# Fitting an antibody to a charged surface with a nonpolar patch

A site that mixes charged and nonpolar side chains poses a chemical problem: a binder must cover the nonpolar surface without stranding nearby charges away from water. Here the target, an RNA-binding S4 domain-containing protein from Bacteroidota, presented a partly hydrophobic helix, several lysines and arginines, and an acidic tail. The binder was an antibody Fv, examined as a ranked series of variants. All structures and binding changes were computed by a model, not measured.

Target sequence: MDKLRVDKWLWSVRIFKTRTLATNNCKKGNIKINGEKAKASANISVGDEIGVHKNGFNLVFKVQKLIAKRVGAPLAVECYEDHTSEEELNKFNDWFIGKARPEIREKGAGRPTKKERRTLEDFKDGFID

Starting design: VH: EVQLVQSGAEVKKPGSSVKVSCKASGGTLSLYEVSWVRQAPGQGLEWMGVILASAGLANYAQKFQGRVTITADESTSTAYMELSSLRSEDTAVYYCARSSEEEEDYFFEYWGQGTLVTVSS VL: NFMLTQPHSVSESPGKTVTISCTRSSGNIGNHFVQWYQQRPGSAPTTVIYEDSKRLSGVPDRFSGSIDSSSNSASLTISGLKTEDEADYYCQSDSGGDKDLVFGGGTKLTVL

The two are predicted to dock like this:
Amino acid sequence: MDKLRVDKWLWSVRIFKTRTLATNNCKKGNIKINGEKAKASANISVGDEIGVHKNGFNLVFKVQKLIAKRVGAPLAVECYEDHTSEEELNKFNDWFIGKARPEIREKGAGRPTKKERRTLEDFKDGFID
Amino acid sequence: EVQLVQSGAEVKKPGSSVKVSCKASGGTLSLYEVSWVRQAPGQGLEWMGVILASAGLANYAQKFQGRVTITADESTSTAYMELSSLRSEDTAVYYCARSSEEEEDYFFEYWGQGTLVTVSS
Amino acid sequence: NFMLTQPHSVSESPGKTVTISCTRSSGNIGNHFVQWYQQRPGSAPTTVIYEDSKRLSGVPDRFSGSIDSSSNSASLTISGLKTEDEADYYCQSDSGGDKDLVFGGGTKLTVL
Repeated sequence: MDKLRVDKWLWSVRIFKTRTLATNNCKKGNIKINGEKAKASANISVGDEIGVHKNGFNLVFKVQKLIAKRVGAPLAVECYEDHTSEEELNKFNDWFIGKARPEIREKGAGRPTKKERRTLEDFKDGFID
Repeated sequence: EVQLVQSGAEVKKPGSSVKVSCKASGGTLSLYEVSWVRQAPGQGLEWMGVILASAGLANYAQKFQGRVTITADESTSTAYMELSSLRSEDTAVYYCARSSEEEEDYFFEYWGQGTLVTVSS
Repeated sequence: NFMLTQPHSVSESPGKTVTISCTRSSGNIGNHFVQWYQQRPGSAPTTVIYEDSKRLSGVPDRFSGSIDSSSNSASLTISGLKTEDEADYYCQSDSGGDKDLVFGGGTKLTVL
């Protein structure tokens, strides 16, 4: 397989839970191929970098394998490399801590609590189905 | 109807290896995910790994990484699971399971009958 | 990794309704599909529910699956219990960032 529609690939590798979500995010302009906004029907190849804009954060996945059917999570993770910058992921953590902790701020807190860490993990999990 | 038929029970010594087969009748395995799941006596189900032979993809549970190898032979519609450096704790029934045929649905649609592997001195 | 926690056992009388819970330790359970498998003694597992609430063809409509976001749990509900429903039940789910496919610990259903 030399090429595949980006919306189908995004669903196949579980970046989106459903085909409709993948297609609609392309239509909303939330998907980029190698830095350029892409229509849902745009084709991708191995080595392309797919940008996914979700909740104000920019996820980046380098295509490792094209696959035209939805696979389970253990195989989906082998179809791409997560190239999202650590700075981008930490942007959510810093933003969330600043908004969620007025009482903790008063007591010299800067470290997230166990509950706040669990919430951050839940948020990250929601980016990838 | 698709059926998954596994090889027969085996008795193995600690430190040896076992290779269990899973043959599909009425269909092919290479186009579908084939997982291996084991169940120790009186215990729950434990996922070991998966192959999608048509895509050249395989992955293994962290617990078994380095000891398990899952392969497939497309010409015989057979998947294999090999577990090395066997210990008594590896005594279990080993199941193969094939993913659904439906493109949008994912679940283990067919299960093999199970293969008992007993590891004893 | 995450865990799926099920009660070790449940029991109920024929004709009654039982609910088996499956609680996810981390991540939002609603972001991933949950499957339910039935295993009768001495037999391989079979699929009852896939994609949270869809019944496999041939599964009676008295089996239903649901998700409760507030408790971060899935449930398998069996109404009109029959003695043939006596089995072990496993939930199963996954996570996009995790290599492992995860089963719950299993629940033994006894129909008294």

Binder residues carry H: for the heavy chain or L: for the light chain, and target residues have no prefix. Numbering is sequential along each chain and follows no antibody scheme.

## CDR-H2 and the helix around Leu75

Design 1 applied H:L57R and L:K99W, and predicted binding was greatly reduced. H:Leu57 had rested against Lys65 and Leu75, while L:Lys99 only grazed Pro74 and Val77. The variant could not be placed reliably on the target. Arginine may have been repelled by Lys65, or tryptophan may have crowded the helix. The starting design remained the current lead.

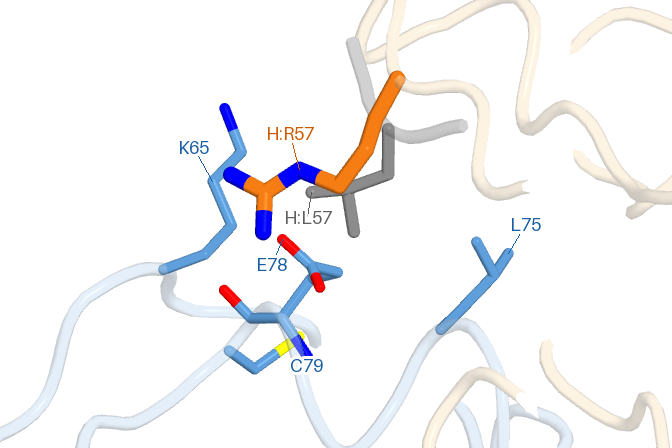
H:L57R is overlaid on the earlier pose near Lys65 and Leu75, with the old side chain gray, the new one orange and target residues blue. These views use one predicted model apiece and draw its polar contacts as dashes; a bond that most other predictions lack is treated as absent in the text.

## The light chain and the acidic tail

With L:N31D, L:S95H and L:K99Y in design 2, binding was expected to fall far below that of the current lead. L:Asn31 had lain against Gly126, and L:Ser95 had hydrogen-bonded to Asp125. No dependable pose emerged. An added carboxylate beside the acidic tail was a plausible liability, as were the new rings, and none of the mutations was kept.

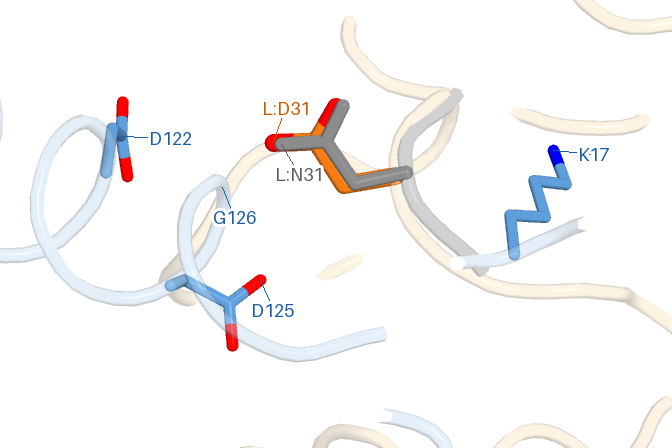
L:N31D is overlaid on the earlier pose beside Lys17, Asp122, Asp125 and Gly126.

When design 3 introduced L:S95N alone, the modelled complex was about as tight as before. The serine's hydrogen bond to Asp125 gave way to glancing contact with Ala73 and Asp125, suggesting that this bond contributed little. Serine was retained.

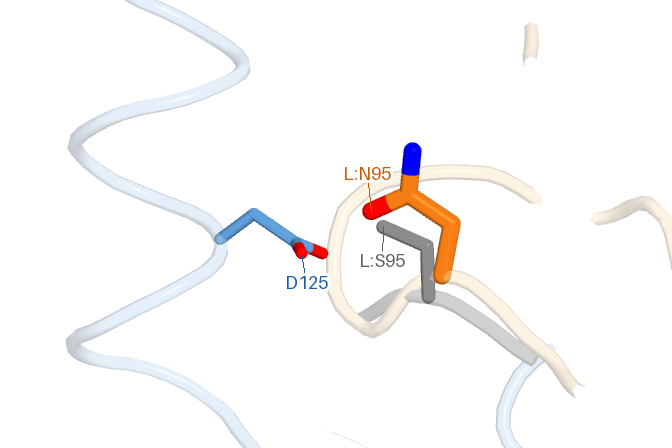
L:S95N is shown beside Asp125.

In design 4, carrying H:E33A, H:E104T and L:H32N, predicted recognition was far poorer than in the current lead. H:Glu33 had covered Val71 and Leu75 while hydrogen-bonding to the Gly72 backbone. H:Glu104 had met Trp11, and L:His32 had bonded to Asp125 and touched Asp129. Shortening all these side chains probably removed too much support, although the new pose was uncertain. The set was dropped.

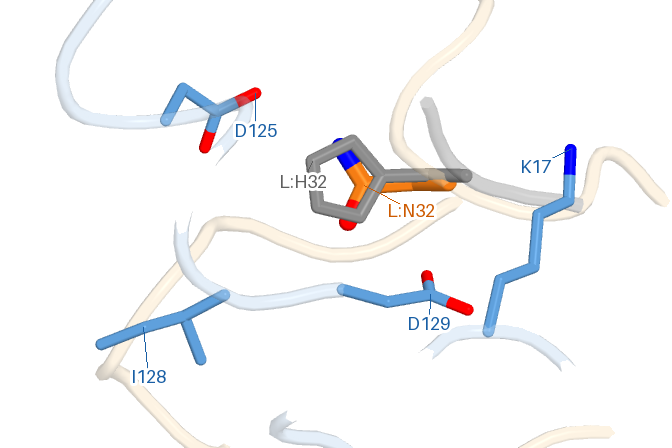
L:H32N is overlaid on the earlier pose among Lys17, Asp125, Ile128 and Asp129.

Under H:S100E and L:H32Y, the interface of design 5 was predicted to weaken. H:Ser100 had made no lasting contact, whereas L:His32 had engaged the tail. Either the added charge or the larger ring could have interfered, but without a trustworthy pose the cause stayed open. The current lead stood.

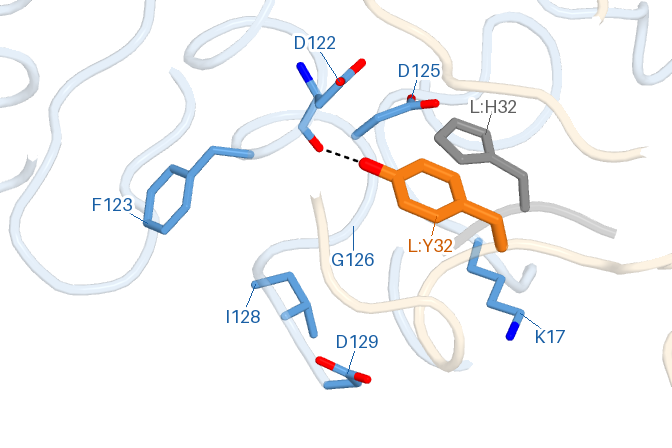
L:H32Y is shown with Lys17 and tail residues including Asp125 and Asp129.

## CDR-L3 and CDR-H2 along the helix

Design 6 applied H:A58W, H:N59F and L:D94Y, and computed binding dropped steeply. H:Ala58 had only brushed Leu75, but H:Asn59 had hydrogen-bonded to Glu78 and the Pro74 backbone, and L:Asp94 had formed a salt bridge with Arg14. Aromatic rings were unlikely to reproduce those polar interactions. The variant had no well-defined pose and was set aside.

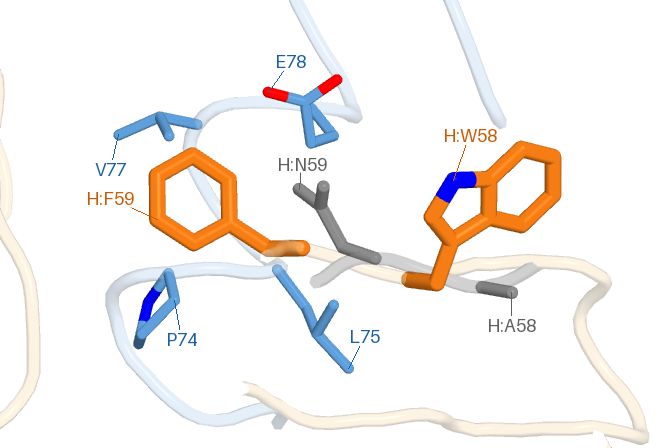
H:N59F and H:A58W are shown against Pro74, Leu75, Val77 and Glu78.

With L:G96I in design 7, binding was expected to rise far above that of the current lead. Glycine had merely skimmed Val77, Tyr80 and the tail. Isoleucine settled against Arg14, Ala73 and Val77, and its backbone hydrogen-bonded to Asp125. The likely explanation was that a hydrocarbon side chain filled space that glycine left empty, burying nonpolar surface. Among other adjustments, L:His32 gained a hydrogen bond to Arg14 and lost its packing against Asp129. This design became the current lead.

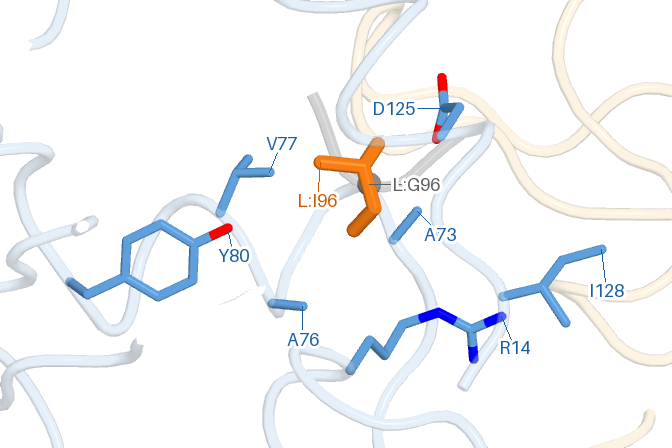
L:G96I is shown among Arg14, Ala73, Val77, Tyr80 and Asp125.

When design 8 introduced H:V50I, predicted affinity was essentially no different. Valine had contacted Leu75, and isoleucine reached Pro74 as well, but H:Leu52 lost its own contact with Leu75. The extra carbon seemed to redistribute packing without improving it, and valine stayed.

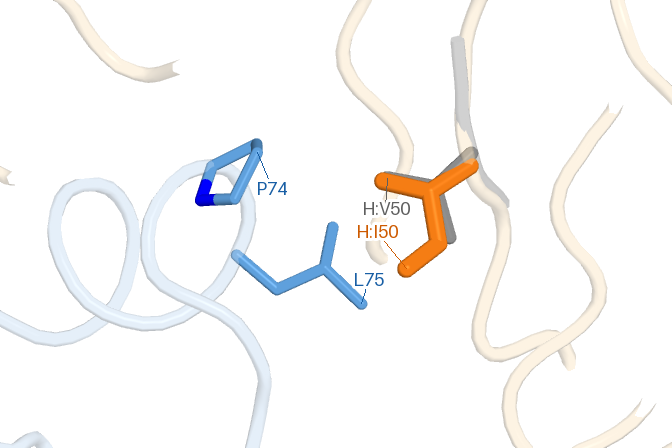
H:V50I is shown next to Pro74 and Leu75.

## CDR-H3 and the backbone of Gly72

In design 9, carrying H:A58K and H:S99T, predicted recognition improved over the current lead. Direct contacts did not explain this: H:Lys58, like the alanine, only grazed Leu75 and Glu78, and H:Thr99 lost the serine's faint contact with Lys69. However, H:Tyr106 gained a hydrogen bond to the Gly72 backbone, so the benefit may have come from repositioning CDR-H3. Both mutations were carried forward.

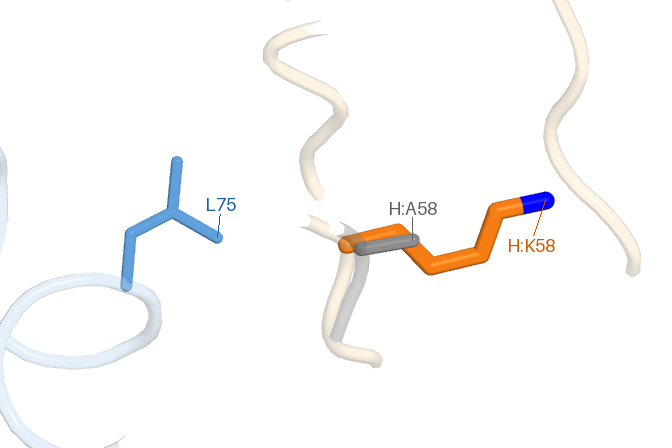
H:A58K is shown near Leu75.

Under H:E104L, the modelled interface of design 10 became weaker. The glutamate had by now only brushed Trp11, and leucine found no stable partner. H:Asp105 gained a salt bridge with Arg70, but H:Tyr106 lost its bond to Gly72. That loss, or the removal of negative charge near a basic surface, may have been responsible. Leucine was not kept.

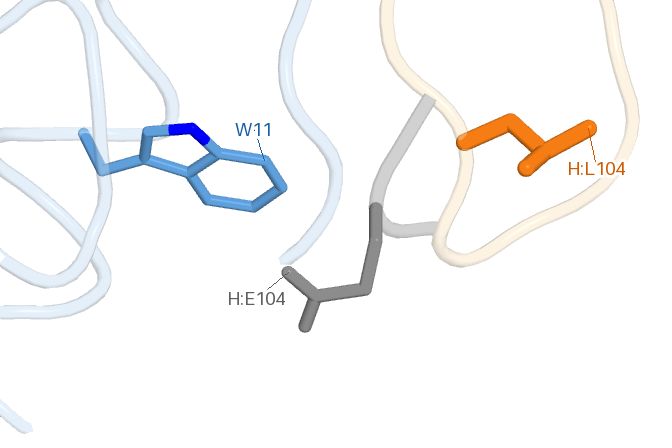
H:E104L is shown beside Trp11.

Design 11 applied H:E33D, L:H32N and L:S95E, and predicted binding was reduced. H:Asp33 preserved the bond to Gly72 but no longer covered Val71 and Leu75, consistent with its shorter reach. L:Asn32 lost the histidine's bonds to Arg14 and Asp125, and L:Glu95 lost the serine's bond to Asp125. The pose shifted and H:Tyr106 again lost its bond to Gly72, so no single mutation could be blamed. The current lead was unchanged.

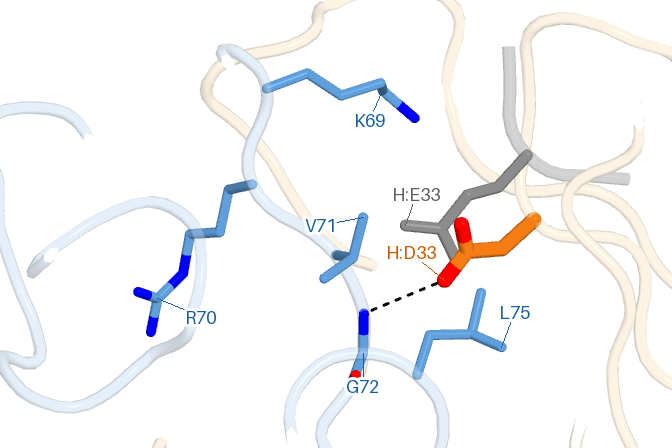
H:E33D is shown with Lys69, Arg70, Val71, Gly72 and Leu75.

## CDR-L1 and CDR-L3 between Arg14 and the tail

With L:N31S and L:I96G in design 12, binding was expected to decrease. L:Asn31 had hydrogen-bonded to the backbones of Asp125 and Gly126, whereas serine simply leaned on Gly126. L:Gly96 retained the backbone bond to Asp125 but surrendered the packing against Arg14, Ala73 and Val77. Design 7 made that packing a likely factor, although the serine's share was unknown. Neither mutation was kept.

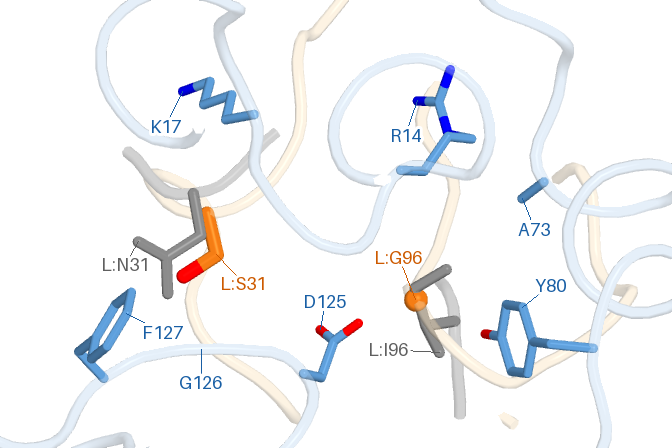
L:N31S and L:I96G are shown with Arg14, Ala73, Asp125 and Gly126.

When design 13 introduced L:N28E, the computed complex was weaker. Asparagine had rested on Gly126, while glutamate made no persistent contact, perhaps because the acidic tail repelled it. Farther away, L:Asp94 lost its packing against Arg14 and its bond to the Ala73 backbone, and H:Tyr106 lost its bond to Gly72. Asparagine stayed.

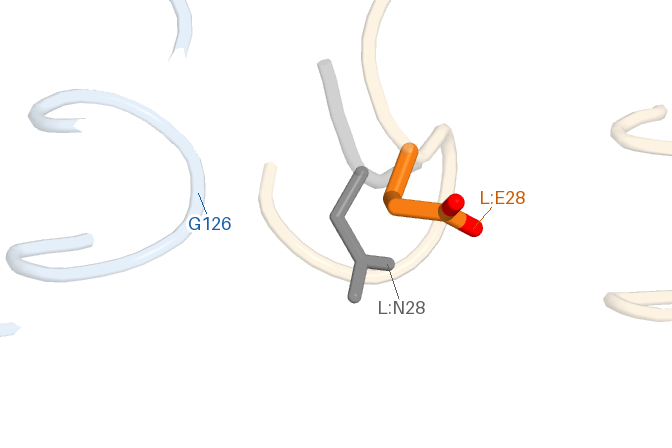
L:N28E is shown near Gly126.

In design 14, carrying H:E104D, L:H32D and L:I96L, predicted recognition was better than in the current lead. H:Asp104 exchanged a marginal contact with Trp11 for a salt bridge with Arg19. L:Asp32 replaced hydrogen bonds to Arg14 and Asp125 with salt bridges to Arg14 and Arg70. L:Leu96 preserved the isoleucine's contacts, while H:Tyr106 gained packing against Arg70 and L:Phe33 against Thr18. Better charge pairing was a reasonable inference, though no mutation was tested alone. All three entered the current lead.

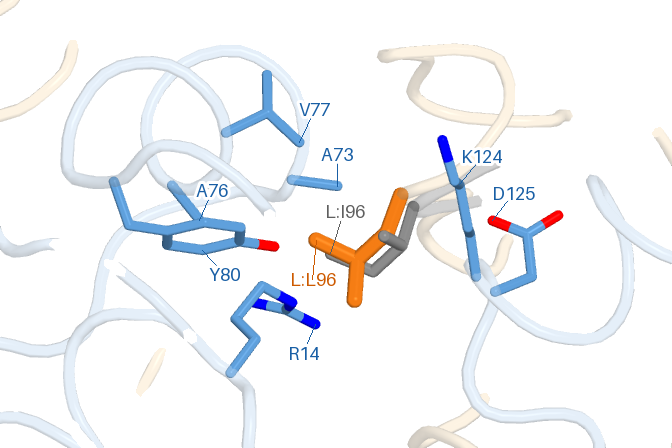
L:I96L is shown among Arg14, Ala73, Val77, Tyr80 and Asp125.

Under L:L96M, the interface of design 15 was predicted to be neither appreciably stronger nor weaker. Methionine kept the leucine's contacts and extended its packing to Ala76, Tyr80 and Asp125, while H:Glu33 lost contact with Val71. Once this space was occupied, further reach apparently added little. Leucine was retained.

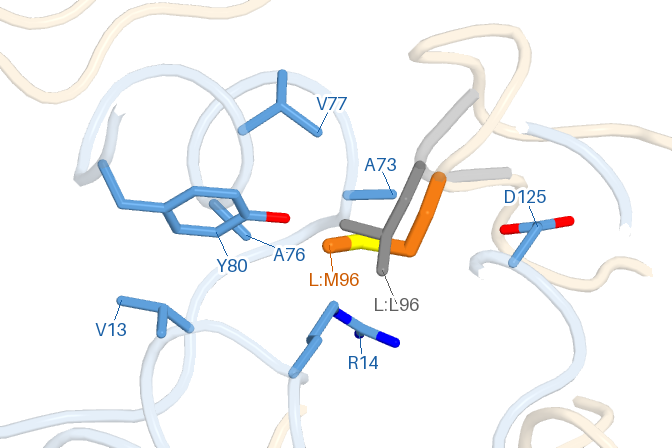
L:L96M is shown with Arg14, Ala73, Ala76, Val77, Tyr80 and Asp125.

## The interface as a whole

Design 14 was the overall best, with predicted binding far stronger than at the start. It differed from the starting design by H:A58K, H:S99T, H:E104D, L:H32D and L:G96L.

Final design: VH: EVQLVQSGAEVKKPGSSVKVSCKASGGTLSLYEVSWVRQAPGQGLEWMGVILASAGLKNYAQKFQGRVTITADESTSTAYMELSSLRSEDTAVYYCARTSEEEDDYFFEYWGQGTLVTVSS VL: NFMLTQPHSVSESPGKTVTISCTRSSGNIGNDFVQWYQQRPGSAPTTVIYEDSKRLSGVPDRFSGSIDSSSNSASLTISGLKTEDEADYYCQSDSLGDKDLVFGGGTKLTVL

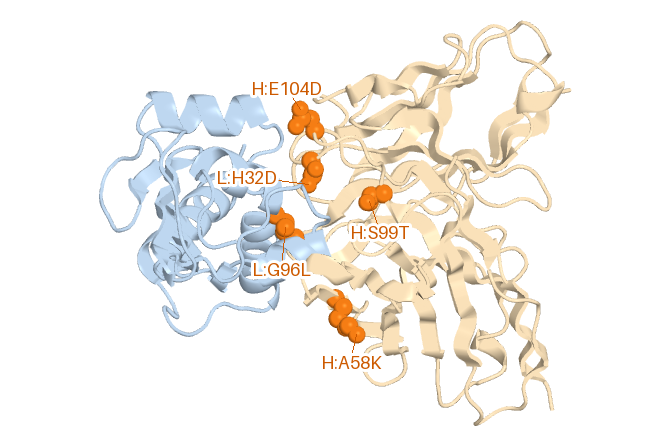
The final complex is shown with the target pale blue, the binder pale orange and side chains that differ from the start as orange spheres.

The predictions most clearly favored a sizeable nonpolar side chain at L:96, against Arg14, Ala73 and Val77. Isoleucine, leucine and methionine all served. The helix was also covered by H:Trp47 and L:Leu101 at Pro74, and by H:Val50, H:Leu52 and H:Leu57 at Leu75.

Around that patch, the favored design placed aspartates opposite basic residues: L:Asp32 at Arg14 and Arg70, L:Asp94 at Arg14, L:Asp52 at Lys17 and H:Asp104 at Arg19. It also offered hydrogen bonds to the target's backbone through H:Glu33, H:Asn59, H:Tyr106 and L:Asn31.

The predictions disfavored glycine at L:96, leucine at H:104 and glutamate at L:28. Less certainly, since these came in combinations, they disfavored shortening H:Glu33 and replacing polar contacts with bulky aromatics. Overall, they favored nonpolar cover for the helix, with negative charge placed where a target lysine or arginine could pair with it.